Interviewer: A histidine sits among the hydrophobic side chains of this helical site, on a DUF4296 domain-containing protein from a Flammeovirgaceae bacterium.

The target is: MRRSFYFIICIIMGCNSSSQPPETLLKEVVMSNILLDVHLLESKINTLGRKGDTSFQIYDHFEKLILEKHGVDSLVYTQSLAYYMEHPSLIENIYTIIIDSLVLRESTIRNN

The starting minibinder, 63 residues long, is: SRRRRRARPLAELSNLLAALAEYDDEIEAYADEVAAANGEGPGKGEPFRNKFLEMYEKVLLSQ

Predicted starting complex, target first:
Amino acid sequence: MRRSFYFIICIIMGCNSSSQPPETLLKEVVMSNILLDVHLLESKINTLGRKGDTSFQIYDHFEKLILEKHGVDSLVYTQSLAYYMEHPSLIENIYTIIIDSLVLRESTIRNN
Amino acid sequence: SRRRRRARPLAELSNLLAALAEYDDEIEAYADEVAAANGEGPGKGEPFRNKFLEMYEKVLLSQ
């Protein structure tokens, strides 16, 4: 092979199976938009004061609708999330996007 | 810029989420249906946290 590509030996025993991006990695903006909706869902459920089983039923139902809204396959979402969760600088970018979007939404609601 | 200087992203995130969660009547209506089907009365105040918010909290605390 002309380039042994620097698939360096950093795959030492400590590297996990998620060190390489999945082939269909959701872009950071797309992942951020999904997680924004997931966080709003979590926060709303938390305000309802329901029992845990009821809360998980609500979450499970709306998580599926969130993925449908974004046109994202559940496996692609799960694989992308696992990748981002193992890369702290990438997850920090995602949460910066989320916070910026929430600030914009809050401003819009206040102004109608 | 002062808001950024305070450097409490988790607290800022939680406050924004709480404020905006009040605007989702569809979730509340579905939740009432599920609670009724499960035989639940008005809530018992049980916190709900998904692992994603816990993960973000851990990232922030680890710096």

How do we judge each swap?

Designer: All structures and binding effects here come from computation, with nothing measured. Each candidate is compared with the parent sequence, the best so far, and replaces it only if predicted to bind better.

Interviewer: Before I order L20N with Y23P and K51P, does it bind better or worse?

Designer: Neither, in the prediction. Binder Asn20 trades several of leucine's contacts for a hydrogen bond to the target's Leu102 backbone, and neither proline makes a lasting contact.

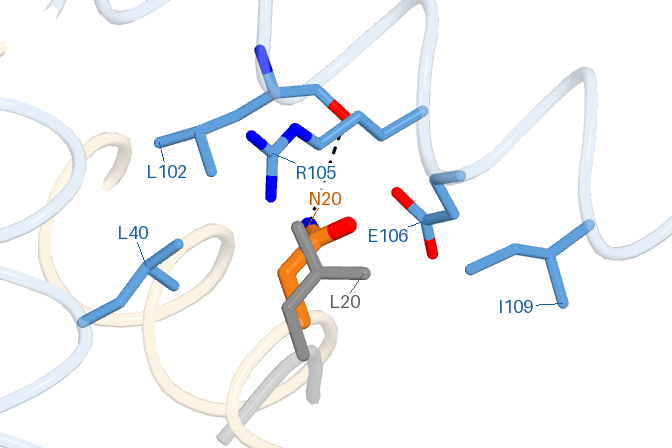
L20N near target Leu40, Leu102 and Arg105, with the old side chain gray, the new orange and target residues blue. These views use one predicted model apiece and draw its polar contacts as dashes; some don't hold up in repeat predictions, and the text doesn't count them.

Interviewer: Should E26K with P47A go into affinity maturation?

Designer: No; predicted binding falls sharply. Binder Glu26 originally rests against target Phe62, while Pro47 grazes target Asn46. The candidate has no reliable placement, so contacts cannot assign blame.

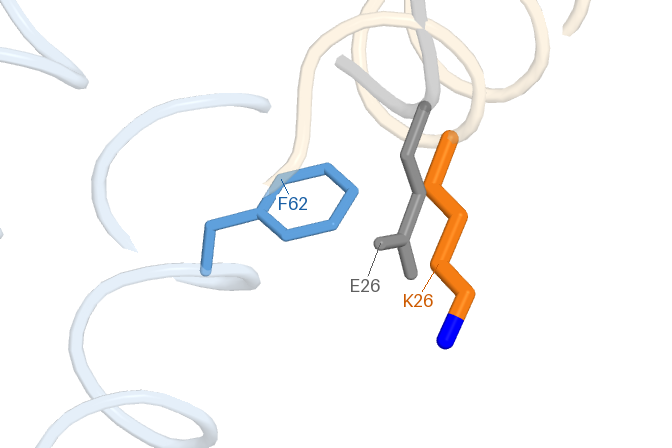
E26K beside target Phe62.

Interviewer: Is binding worse or better with P9R, K51P and F52V?

Designer: Far better, as modelled, and all three carry forward. Unlike the proline it replaces, binder Arg9 reaches target Ile99 and hydrogen-bonds to Thr96. Pro51 settles against target Glu42 and Tyr59. The smaller Val52 keeps target Val38 and His39, adds a backbone hydrogen bond to Glu42, and leaves Leu81 to binder Met55. The third helix may seat better, but no swap earns credit alone.

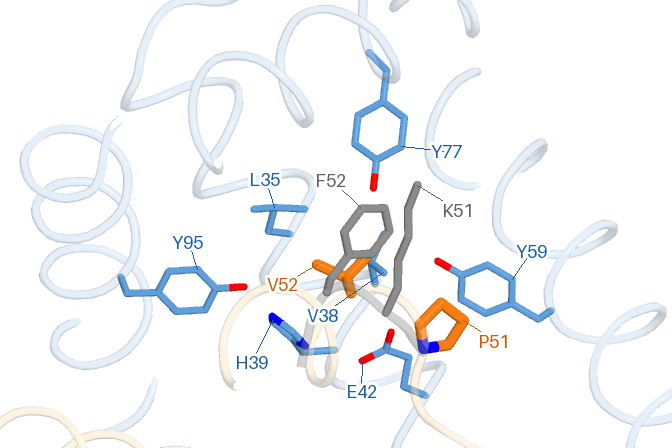
F52V and K51P with target Val38, His39, Glu42 and Tyr59.

Interviewer: Does M55E improve on the parent sequence?

Designer: No, predicted binding is on a par. Binder Glu55 loses target Leu81 but still meets Met85.

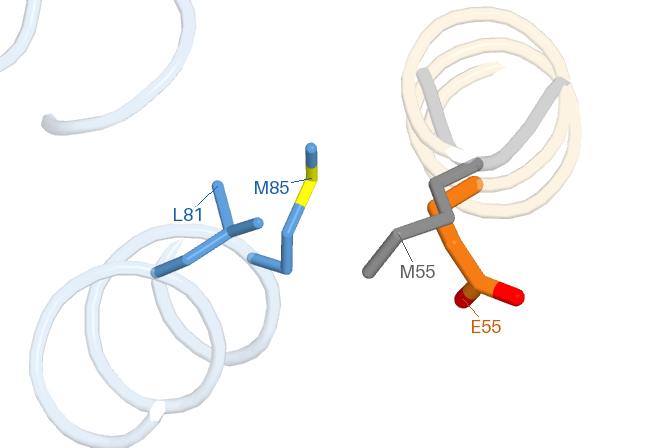
M55E beside target Leu81 and Met85.

Interviewer: Is L16F with Y30S a better or worse candidate to order?

Designer: Worse; computed binding drops. Binder Phe16 keeps leucine's partners, whereas Ser30 retains only target Phe62, losing Ile58 and His61. The missing aromatic ring is the likelier cause, though it isn't isolated.

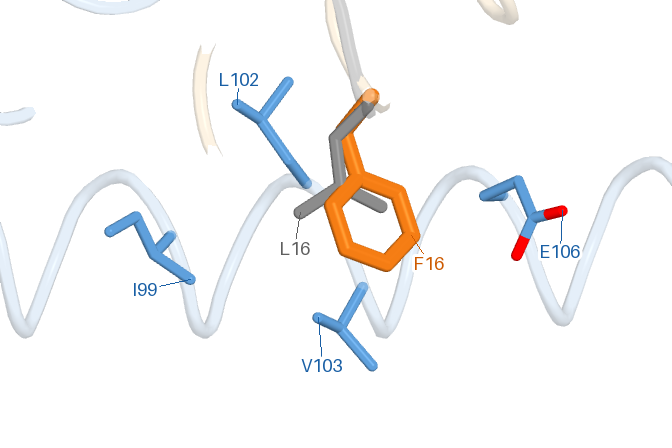
L16F with target Leu102, Val103 and Glu106.

Interviewer: Do P51I and M55P belong in the maturation round?

Designer: No; they are predicted to undermine binding severely. The binder sits differently: position 51 moves from target Glu42 and Tyr59 to Ser43 and Lys44, and position 55 loses target Leu81 and Met85. Proline can suit a helix's start, but midway along it probably breaks backbone hydrogen bonding.

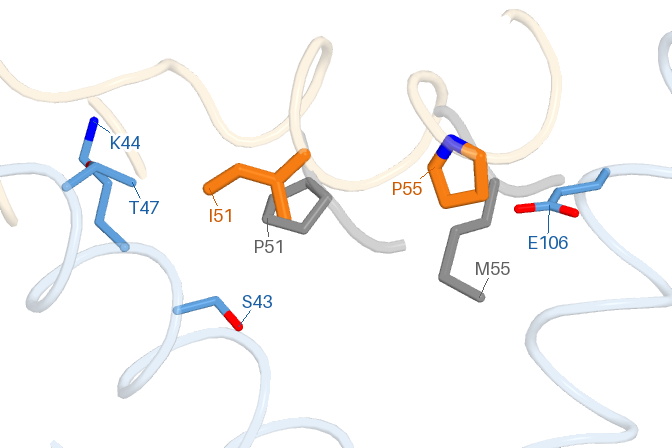
P51I and M55P near target Ser43 and Lys44, with the old binder laid onto the new pose.

Interviewer: Worse or better with L17E, L20V and E28D?

Designer: Neither; modelled binding is about unchanged. Binder Glu17 gives up target His39, Leu40 and Leu102, Val20 makes only glancing contact, and Asp28 keeps the salt bridge to target Lys44. New contacts, including binder Leu16 against target His39, may compensate.

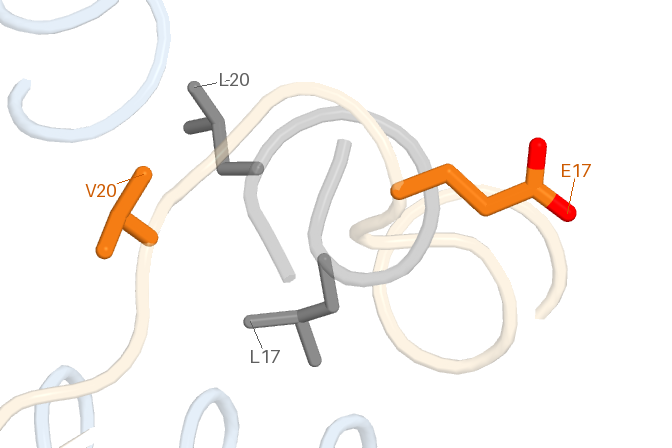
L17E and L20V, with the old binder overlaid on the new pose.

Interviewer: Against the parent sequence, do A21L, K44L and V59I improve binding?

Designer: No, the prediction is level. Binder Leu21 gains target Asp37, Leu40 and Leu41, Leu44 has no stable partner, and Ile59 keeps target Met85 but loses Pro88. First-helix contacts also shift, so gains and losses may cancel.

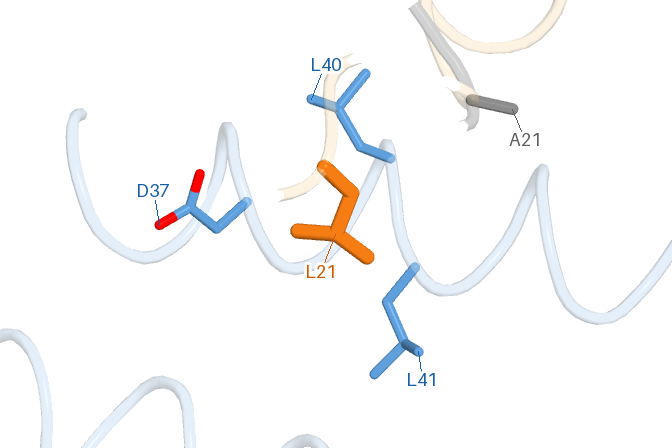
A21L near target Asp37, Leu40 and Leu41, with the old binder overlaid on the new pose.

Interviewer: If I order E28D with F48N and V59T, should I expect better or worse binding?

Designer: Worse, by prediction. Binder Phe48 nestles among target Glu42, Ile45, Ser55, Phe56 and Tyr59; Asn48 offers just hydrogen bonds to target Asn46 and Ser55. Asp28 keeps its salt bridge, and Thr59 hydrogen-bonds to the target's Met85 backbone. Losing the ring plausibly costs most, though three swaps come together.

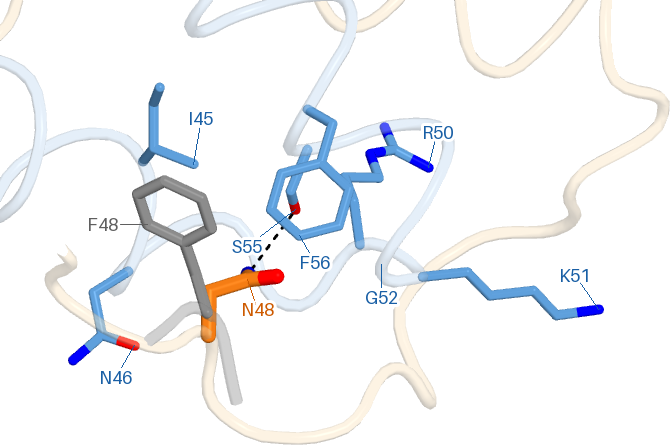
F48N with target Ile45, Asn46, Ser55 and Phe56.

Interviewer: Should E22S go into maturation?

Designer: Optional; computed binding seems unaffected. Either side chain in this binder loop only brushes target Lys44.

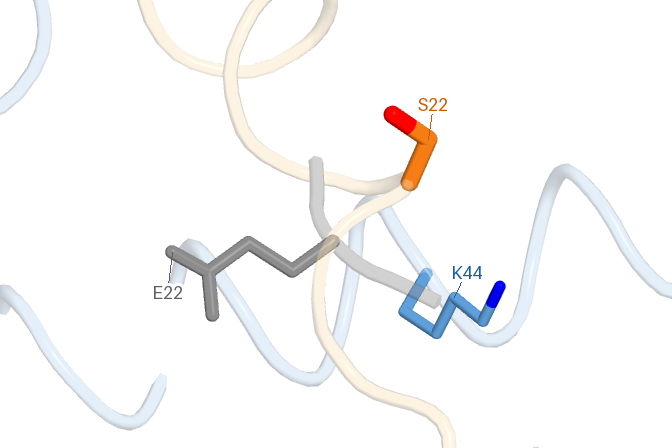
E22S beside target Lys44.

Interviewer: Is binding worse or better with Y23P alone?

Designer: Better, as predicted, so it joins the parent sequence. Tyrosine skims target Lys44 and proline has no lasting contact, but binder Asp24 takes over the Lys44 salt bridge from Glu28. Proline may shape the loop favorably, although the earlier combination containing it shows no gain.

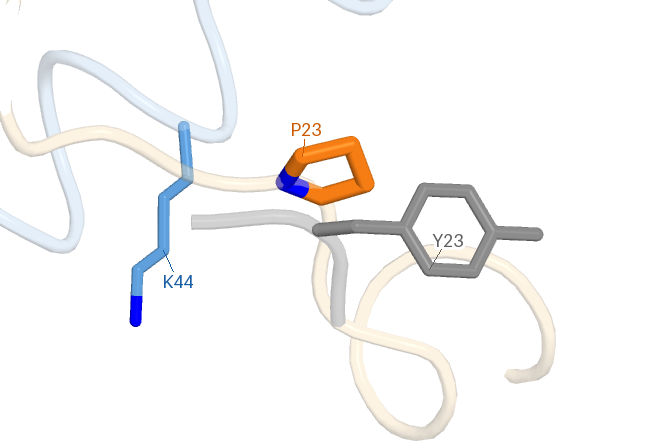
Y23P beside target Lys44.

Interviewer: Does L17E by itself improve on that?

Designer: No, predicted binding declines. Binder Glu17 hydrogen-bonds to target His39 but loses Leu40 and Leu102, and lies near the like-charged Glu42. Its earlier tolerance may depend on that candidate's other swaps and rearranged contacts.

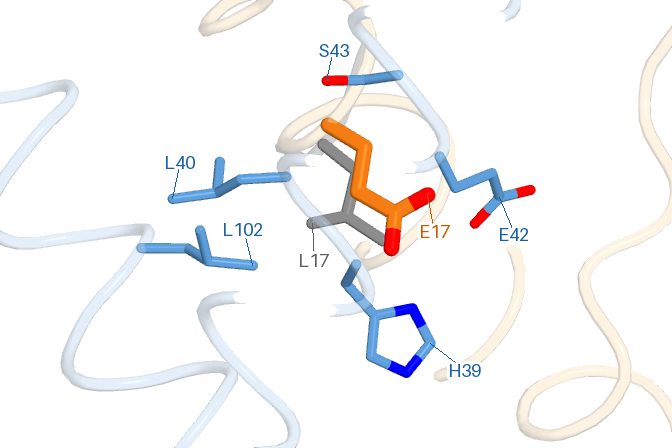
L17E with target His39, Leu40, Glu42 and Leu102.

Interviewer: Would R6K with N50Q be a better or worse order?

Designer: Better; modelled binding improves, and both stay. Binder position 6 has no firm contact either way. Gln50 remains against target Glu42 but loses a hydrogen bond to Asn46. Backbone hydrogen bonds appear from binder Leu17 to target Ser43 and from binder Glu46 to target Arg50, so the benefit may be indirect.

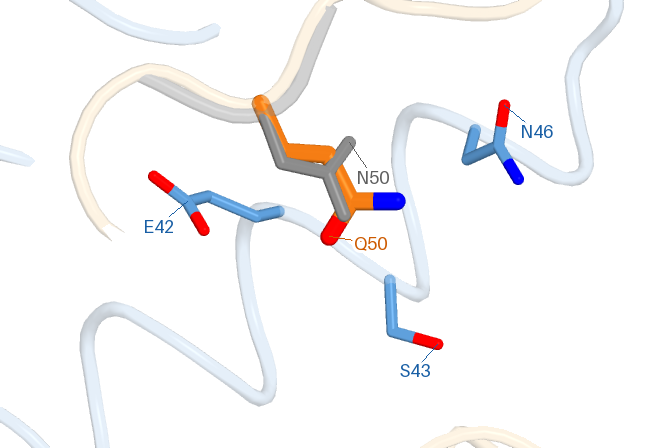
N50Q with target Glu42, Ser43 and Asn46.

Interviewer: Should maturation include E28V with E40D?

Designer: Optional; expected binding is similar. Binder position 28 hardly reaches the target. The shorter Asp40 keeps its hydrogen bond to target Thr54 but loses Lys51 and the Arg50 salt bridge, perhaps offset by gains elsewhere.

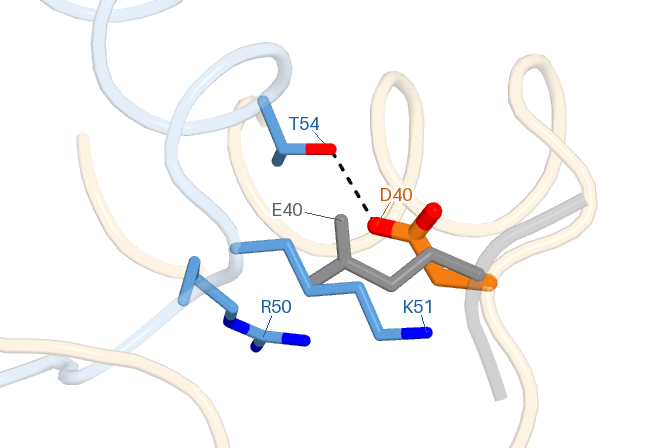
E40D with target Arg50, Lys51 and Thr54.

Interviewer: Worse or better with K44S and R49P?

Designer: Neither, as computed. Binder position 44 stays at the interface's edge, and Pro49 sits closer against target Phe56 without evident benefit.

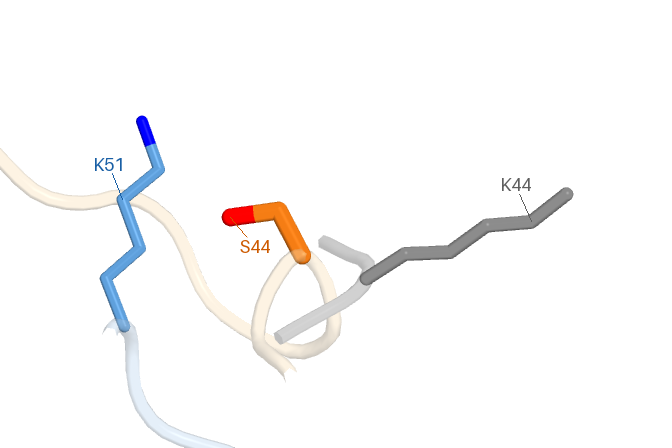
K44S beside target Lys51.

Interviewer: Does E12R with L20N beat the parent sequence?

Designer: No, predicted binding is comparable. Binder position 12 meets target Ile99 with either charge, and Asn20 keeps leucine's contacts with target Leu102 and Arg105.

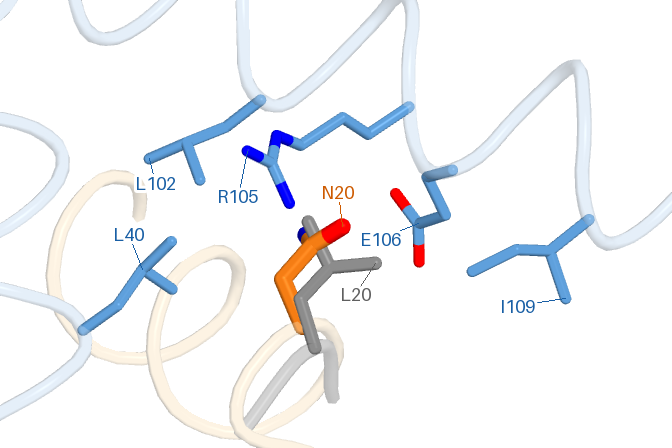
L20N with target Leu102 and Arg105.

Interviewer: I'm weighing an order of R49P with Q50F. Better or worse?

Designer: About the same, as modelled. Binder Pro49 leans on target Phe56, and Phe50 extends from target Glu42 to Ser43 and Asn46, while binder Leu17 loses its backbone hydrogen bond. Extra contact need not help.

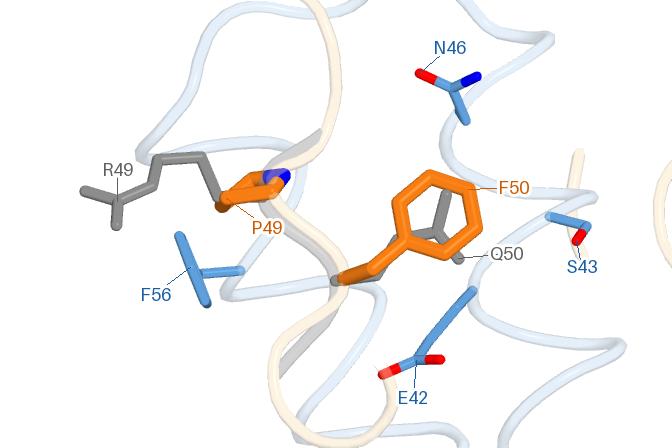
Q50F and R49P with target Glu42, Ser43, Asn46 and Phe56.

Interviewer: Should L13Y enter the maturation round?

Designer: No; predicted binding is far weaker. Binder Tyr13 keeps target Tyr95 and Ile99, adds Leu102 and hydrogen-bonds to His39. However, binder Arg9 loses target Tyr95 and its bond to the Glu92 backbone, and binder Glu12 leaves target Ile99. The larger ring may lever the first helix out of place.

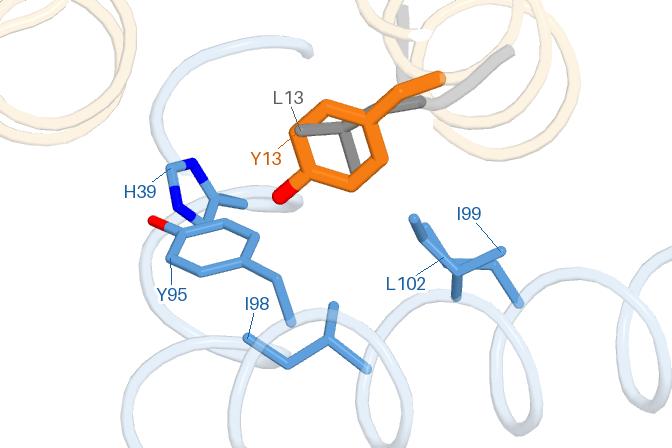
L13Y with target His39, Tyr95, Ile99 and Leu102.

Interviewer: Which design comes out best overall?

Designer: The one carrying R6K, P9R, Y23P, N50Q, K51P and F52V. It is predicted to bind far better than the start, with a confidently modelled interface.

Its sequence is: SRRRRKARRLAELSNLLAALAEPDDEIEAYADEVAAANGEGPGKGEPFRQPVLEMYEKVLLSQ

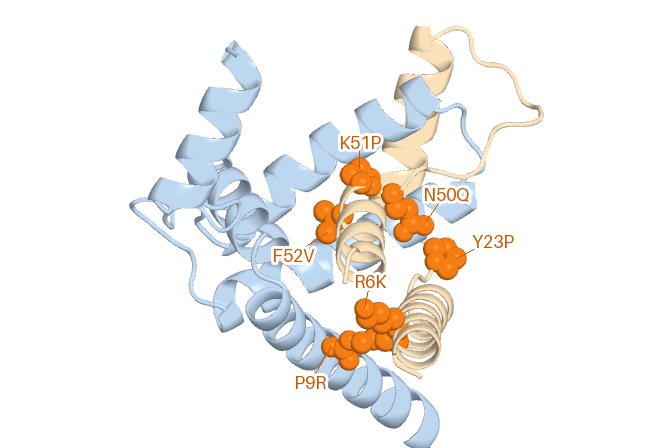
The final complex, with the target pale blue, the binder pale orange and side chains that differ from the start as orange spheres.

Interviewer: So what does this target want from a binder?

Designer: The predictions favor moderately sized hydrophobic side chains on the first helix: binder Leu13 against target Tyr95 and Ile99, and binder Leu17 against target His39, Leu40 and Leu102. Combined swaps suggest keeping aromatic rings at binder 30, over target Ile58, His61 and Phe62, and at binder 48, among target Ile45, Phe56 and Tyr59.

They also favor binder Arg9, Pro51 and Val52 as a set, supplying a long polar side chain near target Glu92 and Thr96 and compact ones around Glu42. Binder Pro23 suits the first connecting loop, and Lys6 and Gln50 help as a pair. Binder positions 20, 22, 28, 44 and 49 look tolerant.

The predictions argue against tyrosine at binder 13, glutamate alone at 17, E26K paired with P47A, and probably proline midway along the third helix.